The target was a putative gamma-glutamylcyclotransferase from Alteromonadaceae.

Target sequence: MRFTGKQPFFCYGTLLLARYQRLLFAQRLPVTPATLYGWRMRLGYDGYRYISPAPHHRVTGGVIWLTPQQQQAADRWEDVPYYRRESLRVKARSRILNVQAYTRRFAKGRSCPPQLYSTHSAGRLTLRPFR

Starting nanobody, numbered sequentially along the chain: QVQLVESGGGLVQAGGSLTLSCVASGRTEFIPIVGWFRQAPGKEREFVAAINLINGFTNYADSVKGRFTISRDDAKNTVYLQMNSLKPEETAVYYCAASQRKYRSRDKDKYDYWGQGTQVTVSS

This is the structural model for those sequences.
């Protein structure tokens, strides 16, 4: 049974972090671990991670459920349409979920380091120091 | 809301240096991006530099790369613009601006809060 108006969002960056959930949604949200197959995470030249299609790759992240107001906050935070919001399928435990996700299919960037959060509790990223 | 107060403007000779400050006050909040813009008389307000307070990433207009440095002091809620090797054409009112979006932007329309500006005059 889903609540009226809530939609599942597959997240792989700032929207998974408790700090930003509290700032954007006024509360922490439960995160369900999930995997997106056929997509690859890269590090954009803007210092943020994005995902784009990539056969034989996968993205590990999590699903959160957002009310309509929270969806609007997320869209504003992601500066839609700088990131495109689109429907994707993810595997969460043994289930396939239809989710919304923020993507940049044609963005330029470089390889993403193995860890999303390399050095700081705030999830800070830099272009240089992933060693 | 958020108030931004610029300071550090003034008169400087060409080739000289100046440091601008932008102090943020109000809600301690969703301000991921602080930028500097400038407006010379009769011209459009143009992008100078921006810093992303979440990831530390900086961005500069091509005309100022290598001469200007944007930095921050989180304890003082202050962002700085160090301007070196100043040119007379950089005479303008300099504005601090803040965006509630996580992505840096050169687009002035993406900034939600603006300071009143500080005059920088570069003499020949």
């Amino acid at each position: 049974m889903r609540f009226t108006g809530k939609q599942p969002f597959f997240c792989y960056g700032t929207l998974l972090l408790a700090r930003y959930q509290r700032l954007l949604f006024a509360q922490r949200l439960p995160v369900t671990p999930a995997t997106l197959y056929g997509w690859r995470m890269r590090l954009g030249y803007d210092g943020y991670r994005y995902i784009s299609p990539a056969p034989h790759h996968r993205v590990t992240g999590g699903v959160i459920w957002l009310t309509p107001q929270q969806q609007q906050a997320a869209d504003r935070w992601e500066d839609v349409p700088y990131y495109r919001r689109e429907s994707l399928r993810v595997k969460a435990r043994s289930r396939i979920l239809n989710v919304q996700a923020y993507t940049r299919r044609f963005a330029k960037g470089r390889s993403c380091p193995p860890q999303l959060y390399s050095t700081h509790s705030a999830g800070r990223l830099t272009l240089r120091p992933f060693r | 809301q958020v108030q931004l107060v610029e300071s550090g403007g003034g008169l400087v000779q060409a080739g000289g240096s100046l440091t601008l400050s932008c102090v943020a006050s109000g809600r301690t909040e969703f301000i991921p991006i602080v930028g500097w813009f400038r407006q010379a008389p009769g011209k459009e307000r143009e992008f100078v530099a921006a810093i992303n307070l979440i990831n530390g990433f900086t961005n500069y207009a091509d005309s100022v790369k290598g001469r200007f440095t944007i930095s921050r002091d989180d304890a003082k809620n202050t962002v700085y613009l160090q301007m070196n090797s100043l040119k007379p054409e950089e005479t303008a009112v300099y504005y601090c601006a803040a965006s509630q979006r996580k992505y840096r932007s050169r687009d002035k329309d993406k900034y939600d809060y603006w300071g009143q500006g500080t005059q920088v005059t570069v003499s020949s």

All structures and binding effects here were predictions from computer-modelled interfaces, not measurements.

## Variant 1: position 34

Isoleucine in place of the binder's Val34 was predicted to be tolerated, and the starting design remained the running best. Neither side chain at this CDR1 position touched the target steadily. Binder Gln100 and Asp112 lost their bonds to target Arg76 at no evident cost.

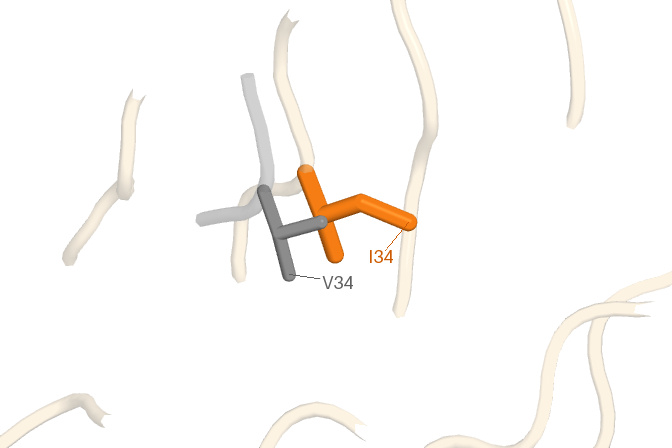
Isoleucine in place of Val34, old side chain gray and new orange, with no target residue (blue in close-ups) near enough to draw. Dashes in these pictures mark polar contacts in a single prediction; the text counts only contacts that most of the models share.

## Variant 2: positions 54 and 57

Phenylalanine in place of Ile54 and glutamate in place of Phe57, both in CDR2, ranked worse. Ile54 had rested against target Tyr20 and Trp77, and Phe57 against target Asp46. Glutamate may have been repelled by that aspartate, but the complex could not be modelled reliably.

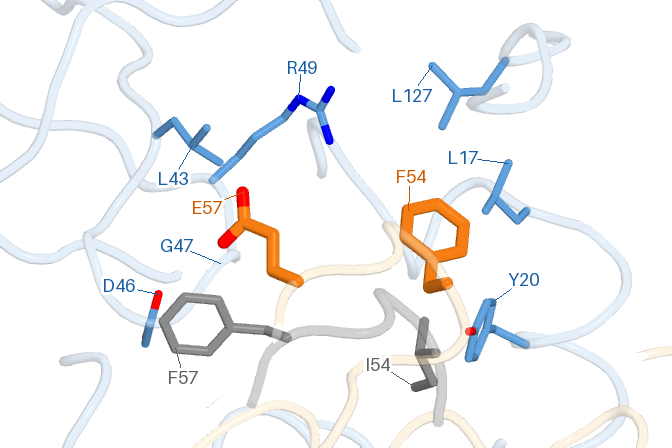
Phenylalanine in place of Ile54 and glutamate in place of Phe57, with target Tyr20, Asp46 and Gly47.

## Variant 3: positions 55 and 102

Methionine in place of Asn55, with phenylalanine in place of Lys102 in CDR3, underperformed in silico. Asn55 had hydrogen-bonded to the backbone of target Gly47. Lys102 had lain against target Tyr48 and Trp77 and formed a salt bridge with Glu78. Neither replacement offered that polar chemistry, though the new binding geometry was uncertain.

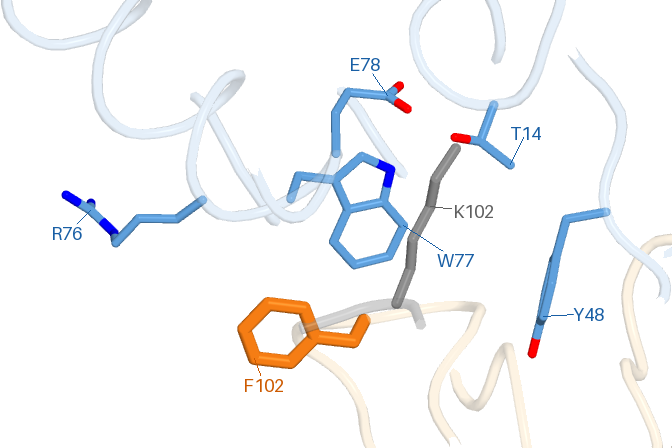
Phenylalanine in place of Lys102, with target Tyr48, Trp77 and Glu78.

## Variant 4: positions 52 and 54

Serine in place of Asn52 and valine in place of Ile54 ranked about level and were not kept. The shorter serine lost asparagine's hydrogen bond to target Tyr48. Valine retained target Tyr20 and traded Trp77 for Tyr48, perhaps compensating.

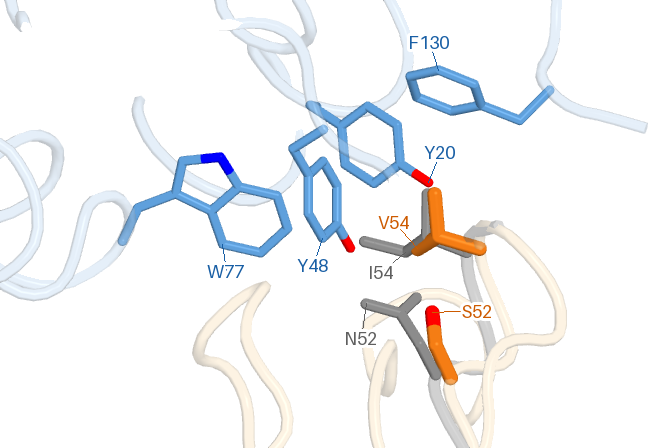
Serine in place of Asn52 and valine in place of Ile54, with target Tyr20, Tyr48 and Trp77.

## Variant 5: positions 55 and 103

Leucine in place of Asn55 and tryptophan in place of Tyr103 made a poorer predicted binder. Tyr103 had nestled among target Tyr48, Glu78, Asp79, Tyr82 and Tyr83, hydrogen-bonding to Glu78 and Tyr83. No dependable structure emerged, so crowding by tryptophan or loss of the Asn55 hydrogen bond remained only possible explanations.

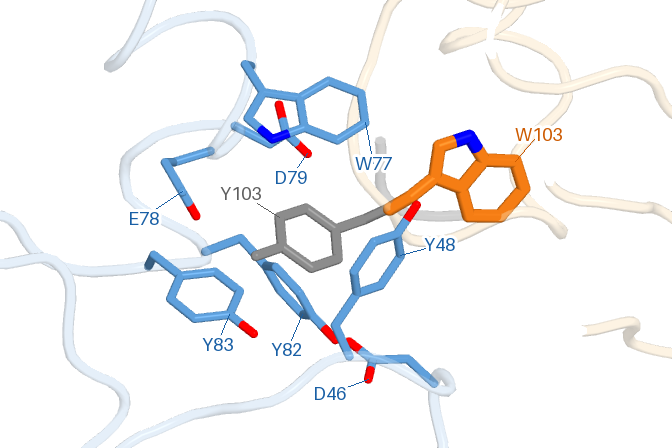
Tryptophan in place of Tyr103, with target Tyr48, Glu78, Asp79, Tyr82 and Tyr83.

## Variant 6: positions 32 and 103

With alanine in place of Pro32 and arginine in place of Tyr103, the design ranked far better and became the running best. Alanine gave up proline's contact with target Trp77. Arginine stayed against target Asp79, Tyr82 and Tyr83, hydrogen-bonded to the Glu78 backbone and added a salt bridge to Asp46. A positive charge plausibly suited this acidic patch, although alanine may also have contributed.

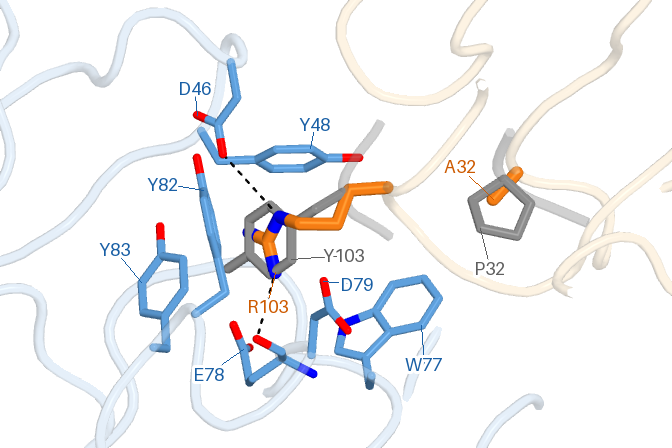
Alanine in place of Pro32 and arginine in place of Tyr103, with target Asp46, Trp77, Glu78 and Asp79.

## Variant 7: position 54

Valine in place of Ile54, this time alone, was predicted to be advantageous and was carried forward. It kept target Tyr20 and Tyr48 but released Trp77, which binder Ala32 picked up. Binder Arg103 moved its salt bridge from target Asp46 to Asp79. The smaller side chain may have let neighbouring loops settle differently.

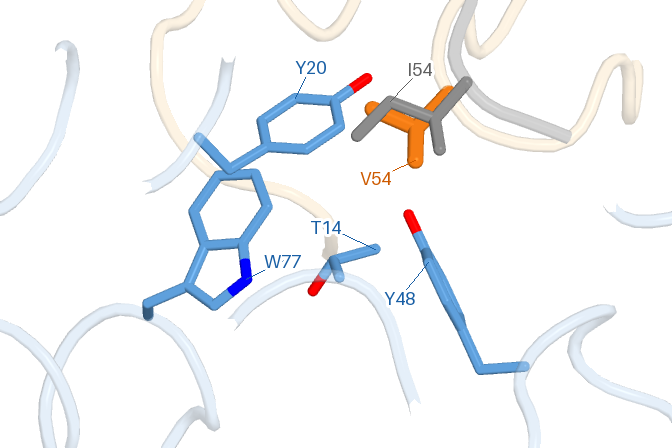
Valine in place of Ile54, with target Tyr20, Tyr48 and Trp77.

## Variant 8: positions 54 and 101

Threonine in place of Val54 and glycine in place of Arg101 were predicted to be severely damaging. Threonine held target Tyr20 but lost Tyr48, glycine lost arginine's contact with target Arg76, and the binder shifted. A hydroxyl among aromatic rings, a floppier CDR3, or both could have been responsible.

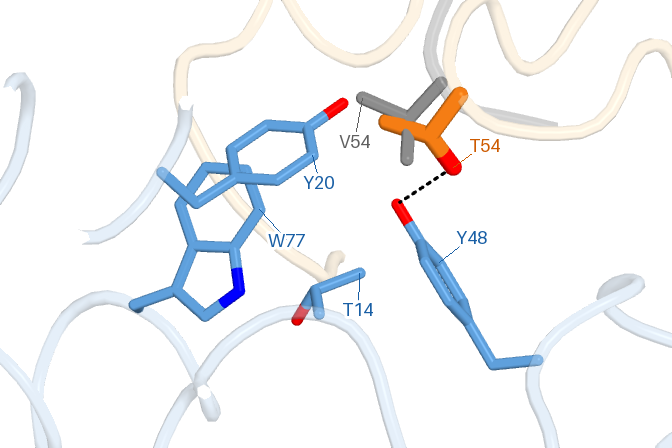
Threonine in place of Val54, with target Tyr20, Tyr48 and Trp77.

## Variant 9: positions 29, 32 and 57

Asparagine in place of Glu29, isoleucine in place of Ala32 and tryptophan in place of Phe57 ranked worse. Position 29 kept its backbone hydrogen bond to target Arg19, while Ile32 gained target Tyr20 and Trp57 gained target Tyr45. However, binder Val54 and Asn55 both came away from target Tyr48, suggesting that the extra bulk disturbed the existing fit.

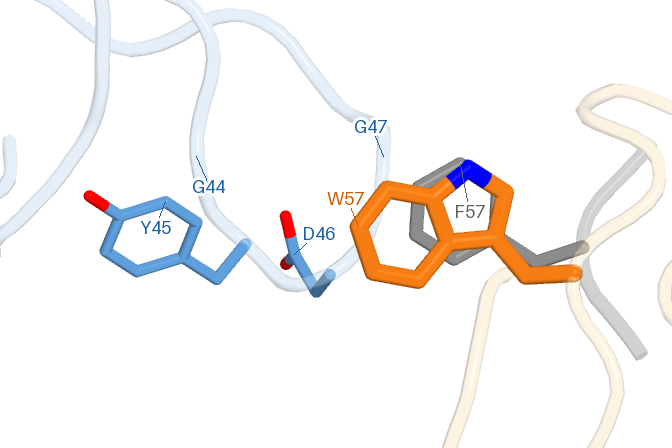
Tryptophan in place of Phe57, with target Tyr45, Asp46 and Gly47.

## Variant 10: positions 52 and 104

Serine in place of Asn52 and valine in place of Arg104 were predicted to be tolerated, leaving the running best unchanged. Here serine preserved the hydrogen bond to target Tyr48. Valine surrendered a salt bridge to target Asp79, but binder Arg101 formed one, possibly covering the loss.

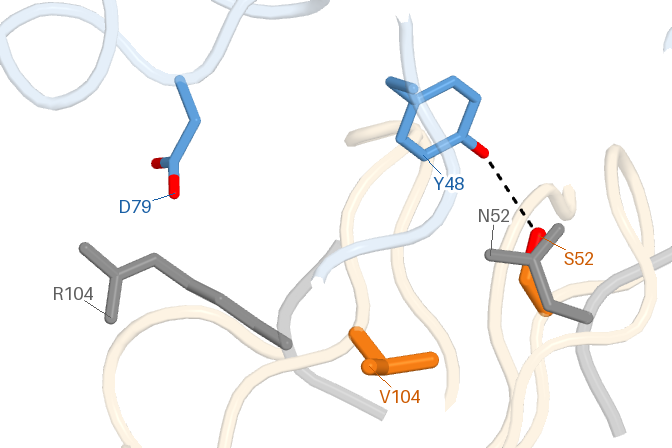
Serine in place of Asn52 and valine in place of Arg104, with target Tyr48 and Asp79.

## Variant 11: positions 57 and 101

Proline in place of Phe57 and leucine in place of Arg101 gave a much poorer predicted binder. Phe57 had covered target Asp46 and Gly47, and Arg101 had leaned on target Arg76. Proline might have distorted CDR2, but the model was too uncertain to show new contacts.

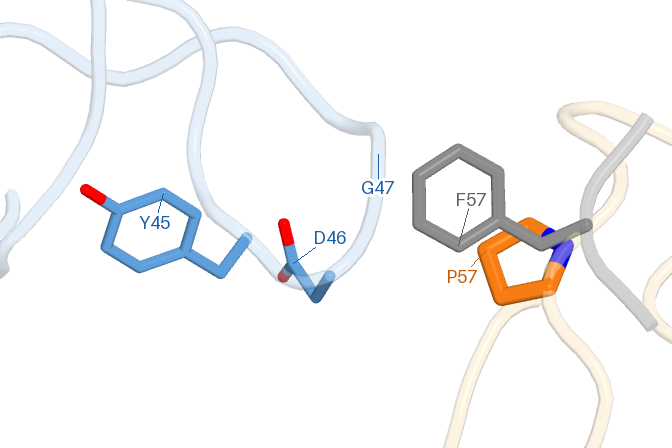
Proline in place of Phe57, with target Tyr45, Asp46 and Gly47.

## Variant 12: positions 33, 104 and 109

Valine in place of Ile33, valine in place of Arg104 and glutamate in place of Asp109 outperformed the running best in silico, and all three were kept. None of the new residues contacted the target steadily, and the bridge from Arg104 to target Asp79 disappeared. Binder Glu29, Asn52 and Arg101 gained packing against target Leu23, Tyr48 and Asp79, respectively. The benefit seemed indirect, and the contacts did not reveal its source.

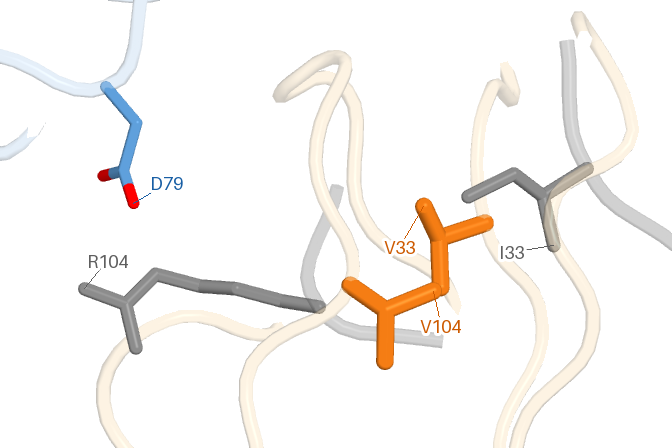
Valine in place of both Ile33 and Arg104, with target Asp79.

## Variant 13: positions 54, 55 and 57

Leucine in place of Val54, arginine in place of Asn55 and asparagine in place of Phe57 ranked far worse. Leucine reached target Arg19 and Leu23 but left Tyr48, and arginine bonded to the target backbone at Gly47 instead of Asp46. Asparagine lost all of phenylalanine's packing along target Tyr45 to Gly47. Together, these changes probably loosened CDR2's hold on that stretch.

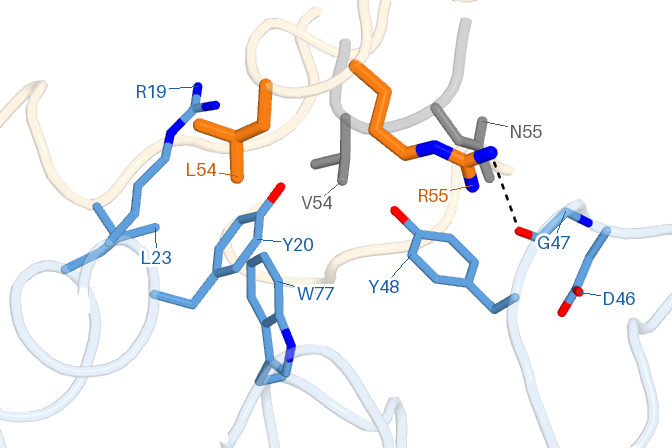
Leucine in place of Val54 and arginine in place of Asn55, with target Tyr20, Leu23, Gly47 and Tyr48.

## Variant 14: positions 29, 55 and 103

Lysine in place of Glu29, histidine in place of Asn55 and leucine in place of Arg103 underperformed badly in silico. Lysine only grazed target Leu23, where glutamate had packed, while histidine reproduced asparagine's contacts. Leucine touched more target residues than arginine but lost the salt bridge to Asp79. Binder Arg101 and Lys110 also stopped packing against that aspartate, so weaker engagement there may have mattered.

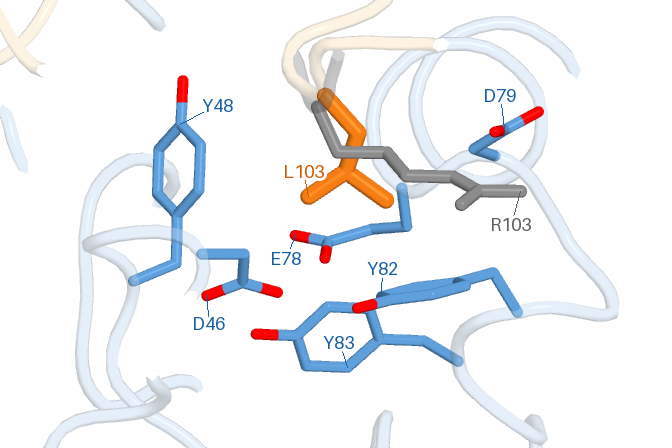
Leucine in place of Arg103, with target Asp46, Tyr48, Asp79 and Tyr82.

## Variant 15: positions 30, 57 and 102

Tyrosine in place of Phe30, arginine in place of Phe57 and leucine in place of Lys102 were predicted to be highly damaging. The phenylalanines had rested on target Leu23 and on Tyr45 to Gly47, respectively. Leucine could not replace lysine's salt bridge to target Glu78, a plausible cost, though the binder could not be placed with confidence.

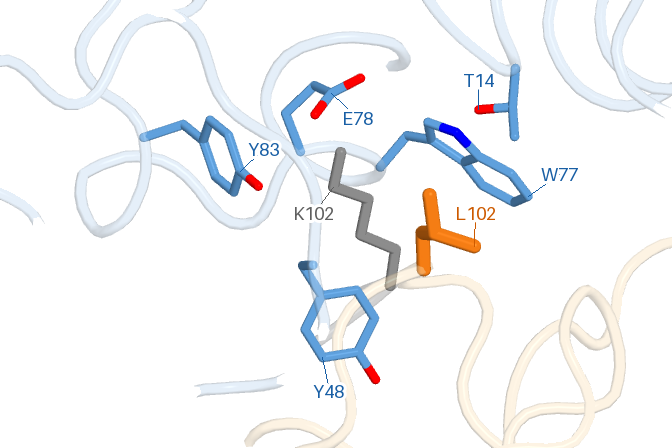
Leucine in place of Lys102, with target Tyr48, Trp77 and Glu78.

## Variant 16: positions 57 and 103

With isoleucine in place of Phe57 and phenylalanine in place of Arg103, the design ranked far worse. Isoleucine merely brushed target Asp46 and Gly47, which the flat ring had covered. The new Phe103 spread across the target's acidic and aromatic patch but could not form a salt bridge with Asp79. Broader packing apparently did not offset these losses.

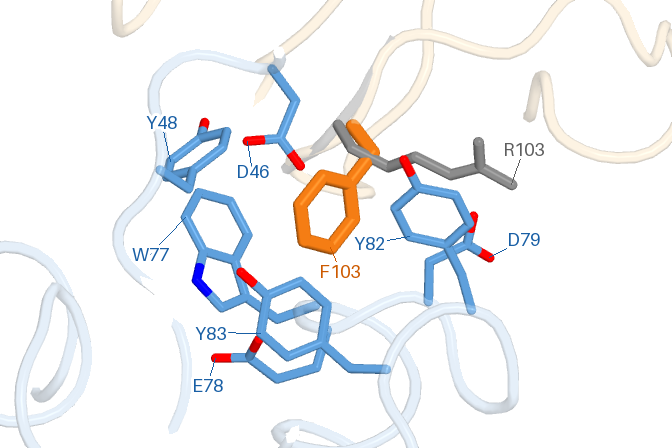
Phenylalanine in place of Arg103, with target Asp46, Glu78, Asp79 and Tyr82.

## Variant 17: positions 52 and 100

Serine in place of both Asn52 and Gln100 produced a better predicted binder, which became the running best. Ser52 lost the hydrogen bond to target Tyr48, and Ser100, like glutamine, hardly reached target Arg76 and Trp77. These contacts did not explain the gain. Ser52 had appeared in two level variants, hinting at a role for Ser100, but that mutation was never tested alone.

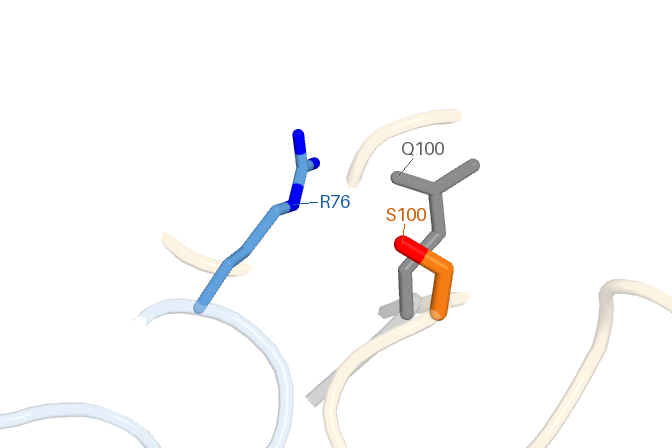
Serine in place of Gln100, with target Arg76.

## Variant 18: positions 54 and 103

Isoleucine in place of Val54 and threonine in place of Arg103 ranked about the same and were not adopted. Although the binder shifted, isoleucine met the same target rings as valine: Tyr20, Tyr48 and Trp77. Threonine replaced the salt bridge to target Asp79 with a hydrogen bond, suggesting that a neutral polar partner could also serve.

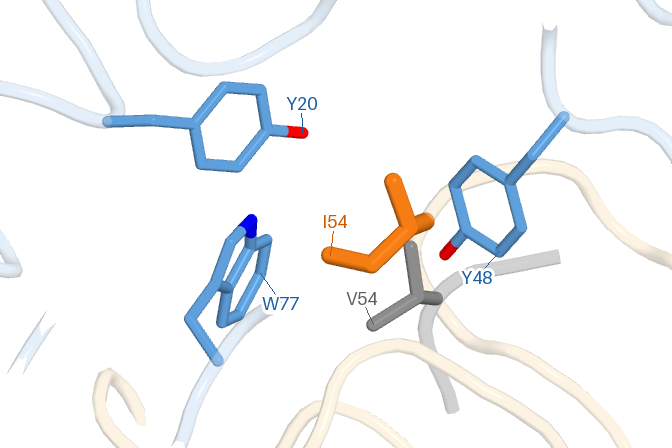
Isoleucine in place of Val54, with target Tyr20, Tyr48 and Trp77.

## The overall best

Variant 17 finished on top, ranking far better than the start. It carried Ala32, Val33, Ser52, Val54, Ser100, Arg103, Val104 and Glu109, and its interface was modelled with confidence.

Final sequence: QVQLVESGGGLVQAGGSLTLSCVASGRTEFIAVVGWFRQAPGKEREFVAAISLVNGFTNYADSVKGRFTISRDDAKNTVYLQMNSLKPEETAVYYCAASSRKRVSRDKEKYDYWGQGTQVTVSS

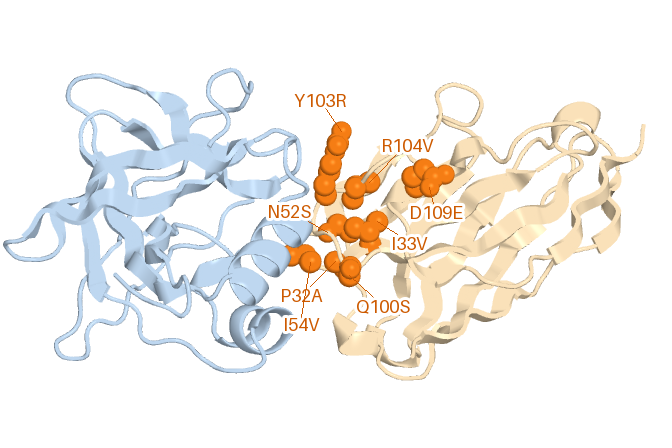
The final complex, target pale blue and binder pale orange, with side chains that differ from the start as orange spheres.

## What the predictions favored

In CDR3, the predictions favored positive charge facing the target's acids: Lys102 paired with target Glu78 while lying against Tyr48 and Trp77, and binder Arg101, Arg103 and Lys110 gathered around target Asp79. Position 103 seemed best served by a side chain able to bond with an acid. Binder Asp112 added a salt bridge to target Arg76.

In CDR2, they favored a compact hydrophobic residue at 54 among target Tyr20, Tyr48 and Trp77, asparagine at 55 bonding to the target backbone, and phenylalanine at 57 over target Asp46. In CDR1, Glu29 and Phe30 covered target Leu23, and a small alanine at 32 sufficed against target Trp77.

The predictions argued against replacing binder Asn55, Phe57 or Lys102, or putting leucine, phenylalanine or tryptophan at 103. Every such variant ranked worse, although each carried other mutations too. Extra contact alone did not reliably make a better predicted binder.